# Side-chain choices in a minibinder against a bacterial DUF3791 protein

The helical site on this bacterial DUF3791 domain-containing protein mixes hydrophobic side chains with charged ones, most of them acidic. A binder has to cover the greasy surface while leaving the nearby charges either in water or with a suitable partner. Here, mutations in an 88-residue minibinder were tried one at a time, each on the best design so far, called the template. Every structure and every effect on binding came from a computational model, and none was measured.

Target sequence: MQQEATHIFRAIDDKLMEFVVFAIESAAQKTGIPAPVLYNRLEKVDLITRYLIEGYDMLHTQSREYIADTLIEALDNWERYYKEKEKQS

Starting binder: SVTMRDLARVYFQAHDEPLAKLRARAARGENIGGHLPLVLFRRFVRRVREAEAARGPLTLADARRIGEESAREEVRRYGLEGEPLAAQ

In silico complex, binder last:
């Protein structure tokens, strides 16, 4: 029972991370930003979890171009938000 | 223990070179397969899962070693040793 539940969670995690890799590589190809750099920027503003993972059900059915475009837009918006918030402190 | 986010970070760090070279080939019009980044990631994860099955939970250092081995294999698999594209 414990092992079966763990196995199921690992299979789901692998699928989600395949999508995360796909989305980041698609954005990297479109922008020319190296994928490791893009990954770190997304993680710093928590977009891996709150956008790619939490949005998986909707996003994975969309085109590569849509996924890349919206990921970059979200990244730019949240980086601007946190940069502005730091100025107010 | 090593999380899936740790594995994604290890994957991107270790495979930066082969992925960059494969993207350069695609930009030159070479056929590299449209899903190539997923193939490399799946092979990396399979290596990690096989090691976990054989040895139990892995450390981050273990995952990094597996990533380096996997990336070297991808460099060999696609002939990316940095050099000689010379037959052009």
């Amino acid at each position: 029972m414990q092992q079966e539940a763990t196995h199921i969670f690992r299979a789901i995690d692998d699928k989600l991370m395949e999508f995360v890799v796909f989305a980041i590589e698609s954005a990297a190809q479109k922008t020319g930003i190296p994928a490791p750099v893009l990954y770190n920027r997304l993680e710093k503003v928590d977009l891996i979890t709150r956008y790619l993972i939490e949005g998986y059900d909707m996003l994975h059915t969309q085109s590569r171009e849509y996924i890349a475009d919206t990921l970059i837009e979200a990244l730019d918006n949240w980086e601007r938000y946190y940069k502005e918030k730091e100025k107010q402190s | 223990s090593v999380t899936m986010r740790d594995l994604a970070r290890v994957y991107f760090q270790a495979h930066d070179e082969p992925l960059a070279k494969l993207r350069a080939r695609a930009a030159r019009g070479e056929n590299i397969g449209g899903h190539l980044p997923l193939v490399l990631f799946r092979r990396f994860v399979r290596r990690v899962r096989e090691a976990e099955a054989a040895r139990g939970p892995l450390t981050l250092a273990d995952a990094r070693r597996i990533g380096e081995e996997s990336a070297r294999e991808e460099v060999r698999r696609y002939g990316l040793e940095g050099e000689p594209l010379a037959a052009q």

## Step 1: R49Y

Predicted binding was weaker with R49Y, in the binder's second helix. The arginine had formed a salt bridge with target D14, despite lying near the positive charge of target R10. Tyrosine cannot supply that charge pairing, which may explain the loss, but the model could not place this variant reliably, so its contacts are unknown. The template kept R49.

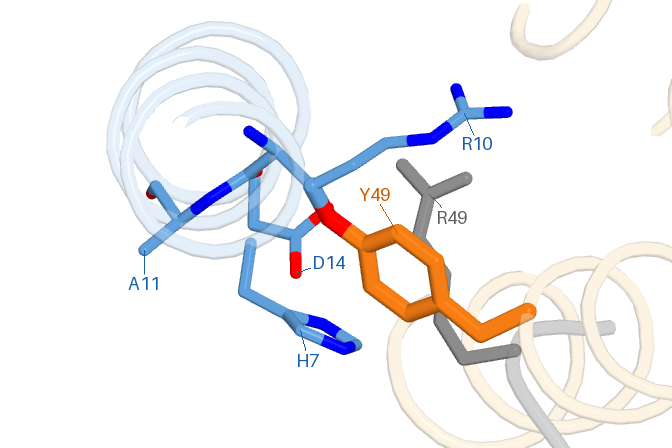
R49Y beside target H7, R10, A11 and D14, with the old side chain in gray, the new one in orange and target residues in blue. Throughout, dashed lines are the polar contacts of just the one model drawn; the description keeps to bonds found in a majority of the models.

## Step 2: R5G

R5G, in the first helix, was disfavored by the calculation and was dropped. Binder R5 had hydrogen bonded to target T49 and made a backbone hydrogen bond with target Y39. No trustworthy complex emerged for the mutant. Glycine removes the side chain and tends to loosen helices, and either effect could have contributed.

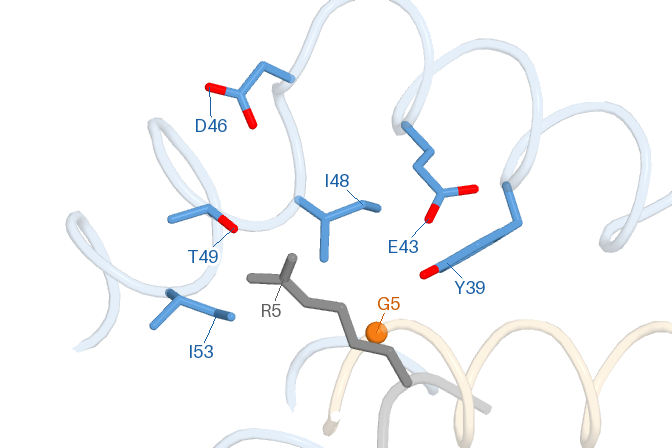
R5G with target Y39, E43, I48 and T49.

## Step 3: Y11F

Predicted affinity rose with Y11F, and this first-helix mutation entered the template. Both rings rested against target V21. Elsewhere, binder R5 gained a contact with target I48, while binder A8 lost one with target Y39. Phenylalanine is tyrosine without the hydroxyl, so a plausible reading is that a wholly nonpolar ring suits the surroundings of the valine better.

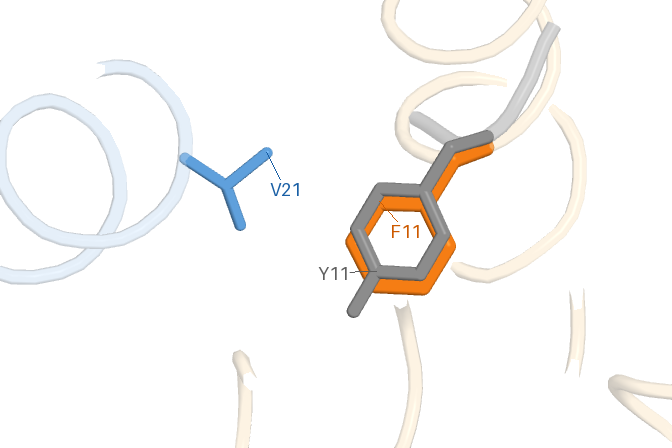
Y11F next to target V21.

## Step 4: M4H

With M4H, in the loop before the first helix, predicted affinity fell, so methionine stayed. It had lain against target D14 and M17. Histidine is more polar and less flexible, and may fit that surface poorly, though the modelled complex was too uncertain to show where it went.

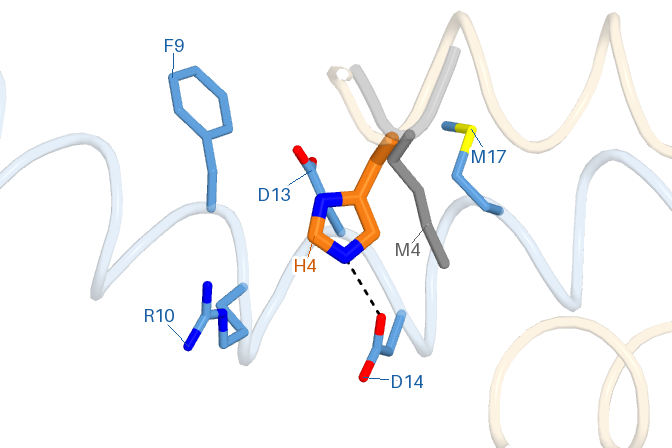
M4H among target F9, R10, D13, D14 and M17.

## Step 5: L38V

L38V, in the second helix, made predicted binding much stronger and was carried forward. Leucine had touched target E18 and F22, and valine touched the same residues, so the contacts do not explain the gain. Valine is usually the poorer helix former, but its shorter side chain may have let the surfaces settle together more comfortably.

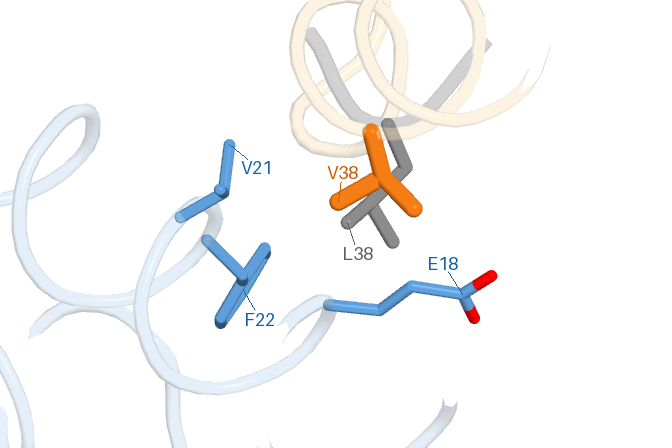
L38V with target E18, V21 and F22.

## Step 6: F11Y

The calculation disfavored F11Y, which restored the original tyrosine, and the template retained F11. The ring still met target V21, and the contact between binder A8 and target Y39 returned. Recovering that contact evidently did not offset the hydroxyl, which may be costly to hold beside a hydrophobic side chain.

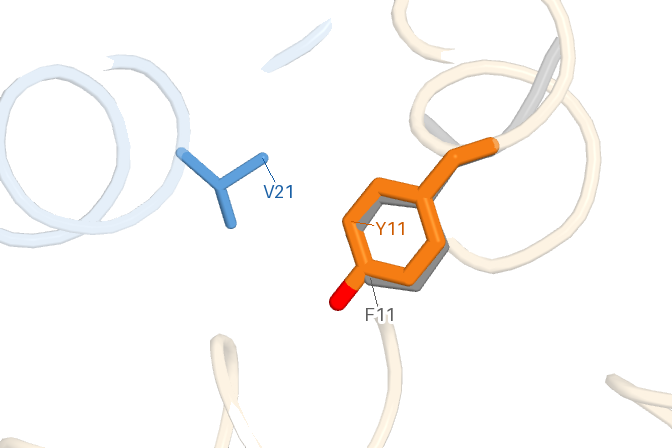
F11Y beside target V21.

## Step 7: F12L

Predicted affinity rose sharply with F12L, in the first helix, and this variant became the template. Phenylalanine had spread across target V21, I24, E25, A35, P36 and Y39, whereas leucine kept only I24 and Y39. Farther along the helix, binder R23 gained a backbone hydrogen bond with target Q29.

Touching more residues does not necessarily mean fitting better. The ring may have been too bulky here, with leucine preserving hydrophobic contact while allowing the helix to seat differently.

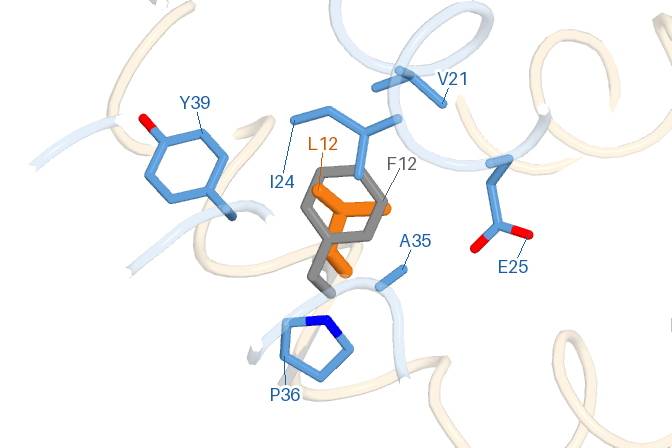
F12L among target V21, I24, E25, A35, P36 and Y39.

## Step 8: R9P

R9P left predicted binding about the same and was not adopted. Arginine and proline both leaned on target Y39. In the starting design, binder R9 had also formed a salt bridge with target E43, but that was already absent from the template, perhaps leaving little to lose. Proline usually disrupts helices, and the contacts do not show why the first helix tolerated it.

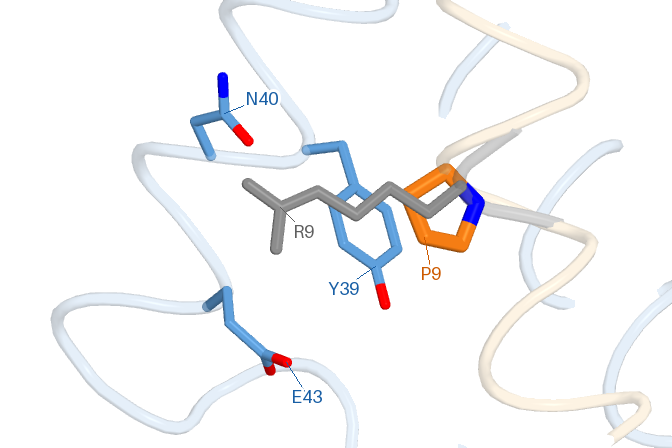
R9P with target Y39, N40 and E43.

## Step 9: Q13E

The calculation was indifferent to Q13E, also in the first helix, so glutamine remained. It had only grazed target P36 and N40, and glutamate merely brushed P36. A new charge at the rim of an interface can stay in water, which probably limited its effect.

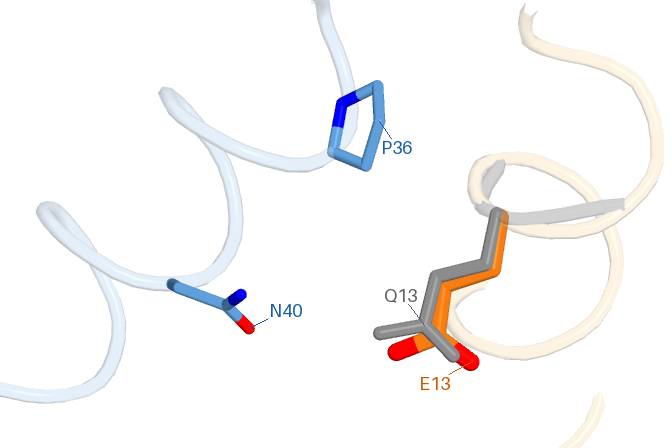
Q13E near target P36 and N40.

## Step 10: M4L

Predicted affinity held steady with M4L, and the template was unchanged. Leucine covered target D13, D14 and M17, just as methionine had. Set beside the histidine result, this suggests that the loop position suits a medium-sized nonpolar side chain, with no special need for sulfur.

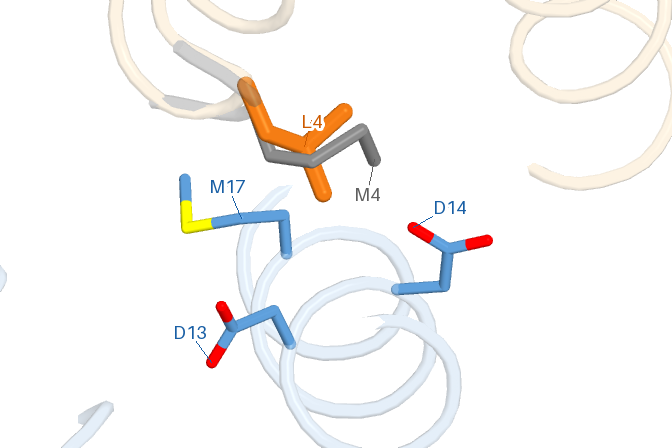
M4L with target D13, D14 and M17.

## Step 11: D16P

D16P, in the first helix, weakened predicted binding and was set aside. Aspartate had rested against target P36, while proline found no lasting partner. Binder L12 picked up target V21 and E25, and binder Q13 reached target Y39, but binder R5, L19 and R23 lost their contacts with target I48, E25 and A28, respectively. Such widespread changes suggest that proline bent or shifted the helix.

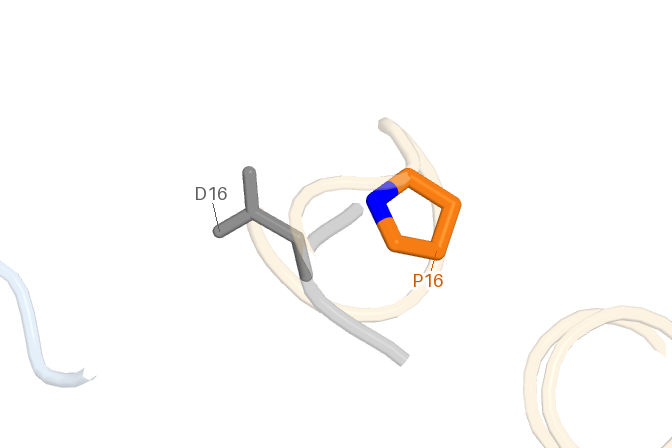
D16P, with the old binder laid onto the new pose and no target residue close enough to draw.

## Step 12: R5I

Predicted affinity fell with R5I, so arginine was kept. In this template, binder R5 lay along target M17 and I48, formed a salt bridge with target E43 and hydrogen bonded to target T49. Isoleucine preserved the nonpolar contacts and added target Y39, and binder L12 gained target E25, but the salt bridge and hydrogen bond disappeared. Together with the glycine result, this points to arginine's charged tip as the valuable part.

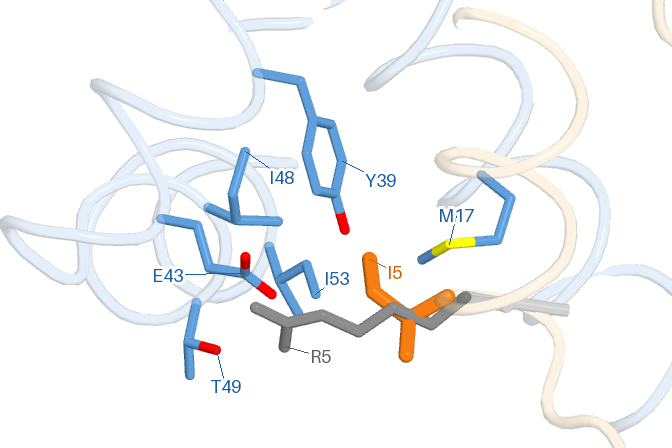
R5I among target M17, Y39, E43, I48 and T49.

## Step 13: R49A

R49A was disfavored by the calculation and went no further. Alanine made no persistent contact with the target, giving up both the salt bridge to D14 and the packing against R10, although binder L12 again gained target E25. Since a large and a small neutral replacement both fared worse, the salt bridge seems to outweigh any repulsion between the arginines.

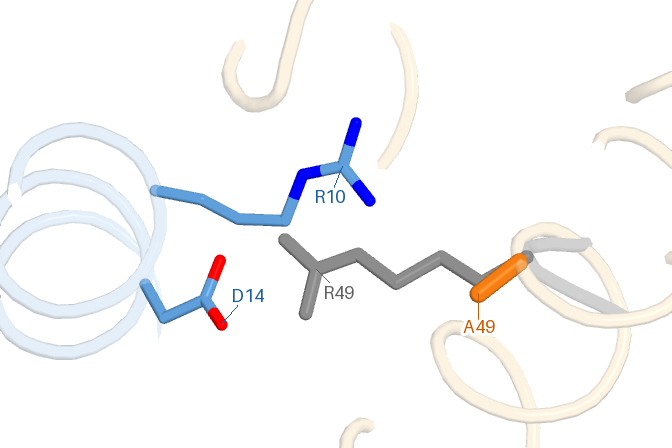
R49A with target R10 and D14.

## Step 14: A61E

A61E made no appreciable difference to predicted binding and was left out. This position lies in the binder's third helix, where neither alanine nor glutamate engaged the target, so the added charge presumably had little to act on.

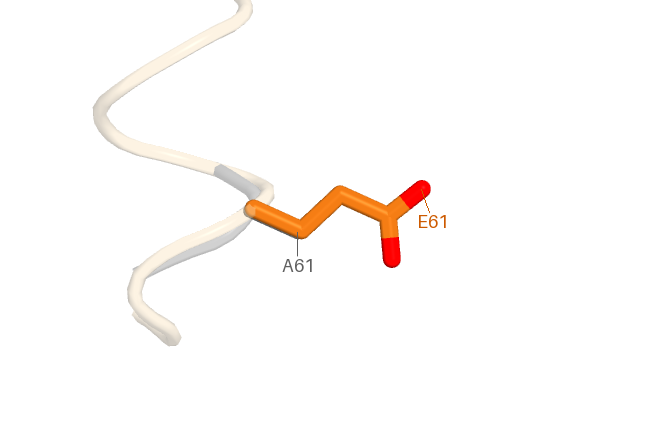
A61E, with no target residue near enough to be shown.

## Step 15: H35W

With H35W, in the second helix, predicted affinity was essentially unchanged, and histidine stayed. Each side chain sat against target F22. Tryptophan offers a larger hydrophobic face, but it found no new partner, so the smaller ring may already have supplied what this spot could use.

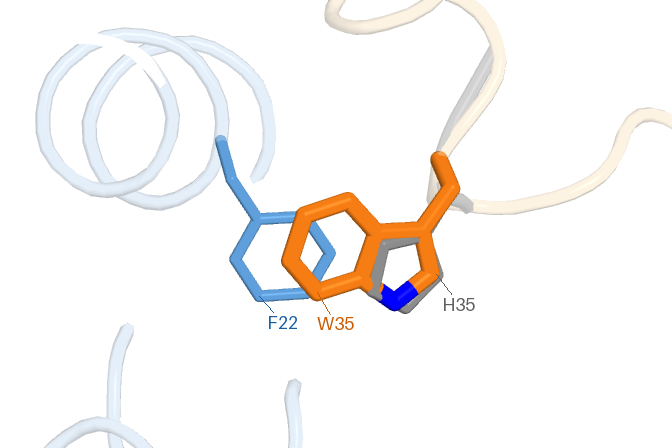
H35W beside target F22.

## Step 16: L85A

The calculation neither favored nor disfavored L85A, and the template kept leucine. The residue sits in a loop near the binder's C-terminus and had no stable contact with the target in either form, consistent with the neutral outcome.

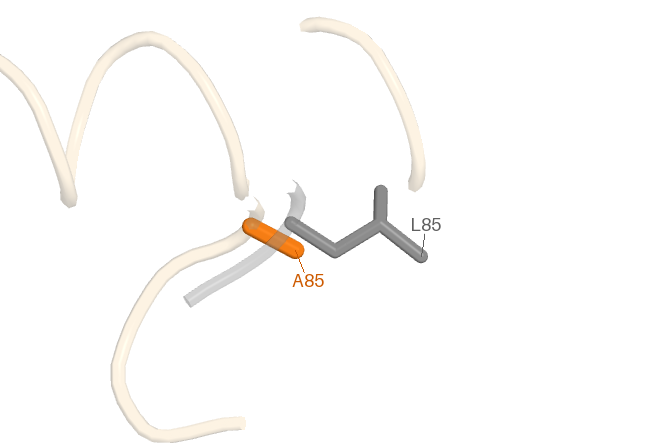
L85A, with no target residue within drawing distance.

## Step 17: G34Y

Predicted binding stayed level with G34Y, in the loop leading into the second helix, so it was not retained. Glycine had only skimmed target F22 and R64, whereas tyrosine settled against R64. Aromatic rings can pair well with arginine, but any benefit may have been small or offset by losing glycine's flexibility.

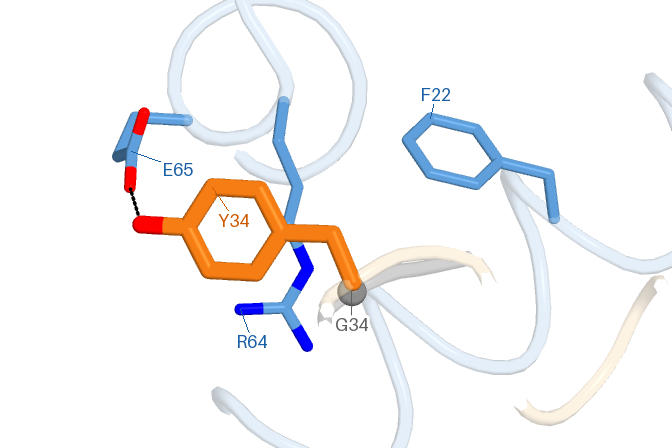
G34Y with target F22, R64 and E65.

## Step 18: F11Y

F11Y, now tried with leucine at neighboring binder position 12, lowered predicted affinity and was discarded. Both rings contacted target V21, and no contacts changed elsewhere. The contacts alone do not explain the preference, but its persistence across templates supports the idea that the hydroxyl itself is unwelcome.

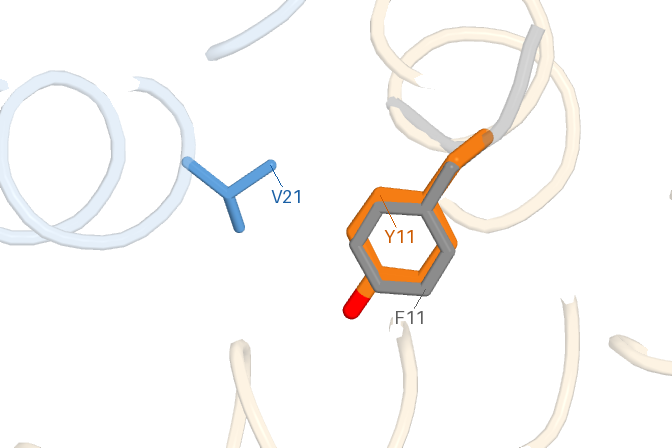
F11Y with target V21.

## The resulting design

The best design overall was the template established in step 7, carrying Y11F, F12L and L38V. Its predicted binding was much stronger than that of the starting binder, and its interface was modelled with confidence.

Final binder: SVTMRDLARVFLQAHDEPLAKLRARAARGENIGGHLPVVLFRRFVRRVREAEAARGPLTLADARRIGEESAREEVRRYGLEGEPLAAQ

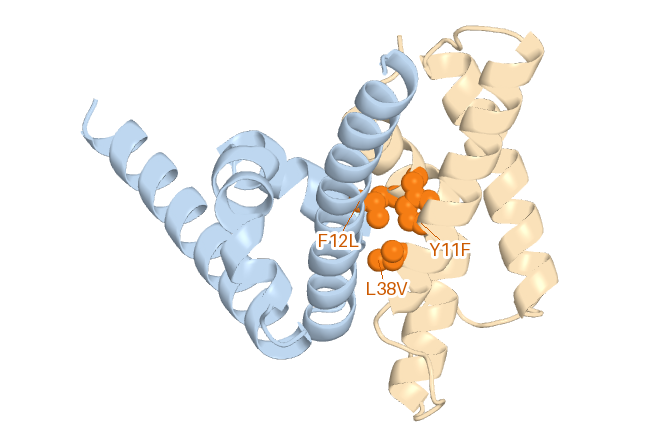
The whole final complex, with the target in pale blue, the binder in pale orange and the side chains that differ from the start as orange spheres.

## What this target wants from a binder

The predictions favor an interface built from the binder's first two helices and the loop before them, with nonpolar side chains of carefully matched size. That means phenylalanine at binder position 11 against target V21, leucine at 12 against target I24 and Y39, and valine at 38 against target E18 and F22. Methionine or leucine serves at binder position 4, beside target M17. The largest predicted gains came from making hydrophobic side chains smaller.

Around that core, the predictions favor arginine at binder positions 5 and 49, paired with target E43 and D14. The final model also had salt bridges from binder R23 and R42 to target E25 and E18, and binder F41 against target M17, E18 and V21, although those binder positions were never varied.

On the binder, the calculations argue against tyrosine at 11, histidine at 4, proline at 16, the bulkier original residues at 12 and 38, and neutral replacements at 5 or 49. Larger aromatics at 34 and 35, like the changes tried away from the interface, brought no predicted advantage.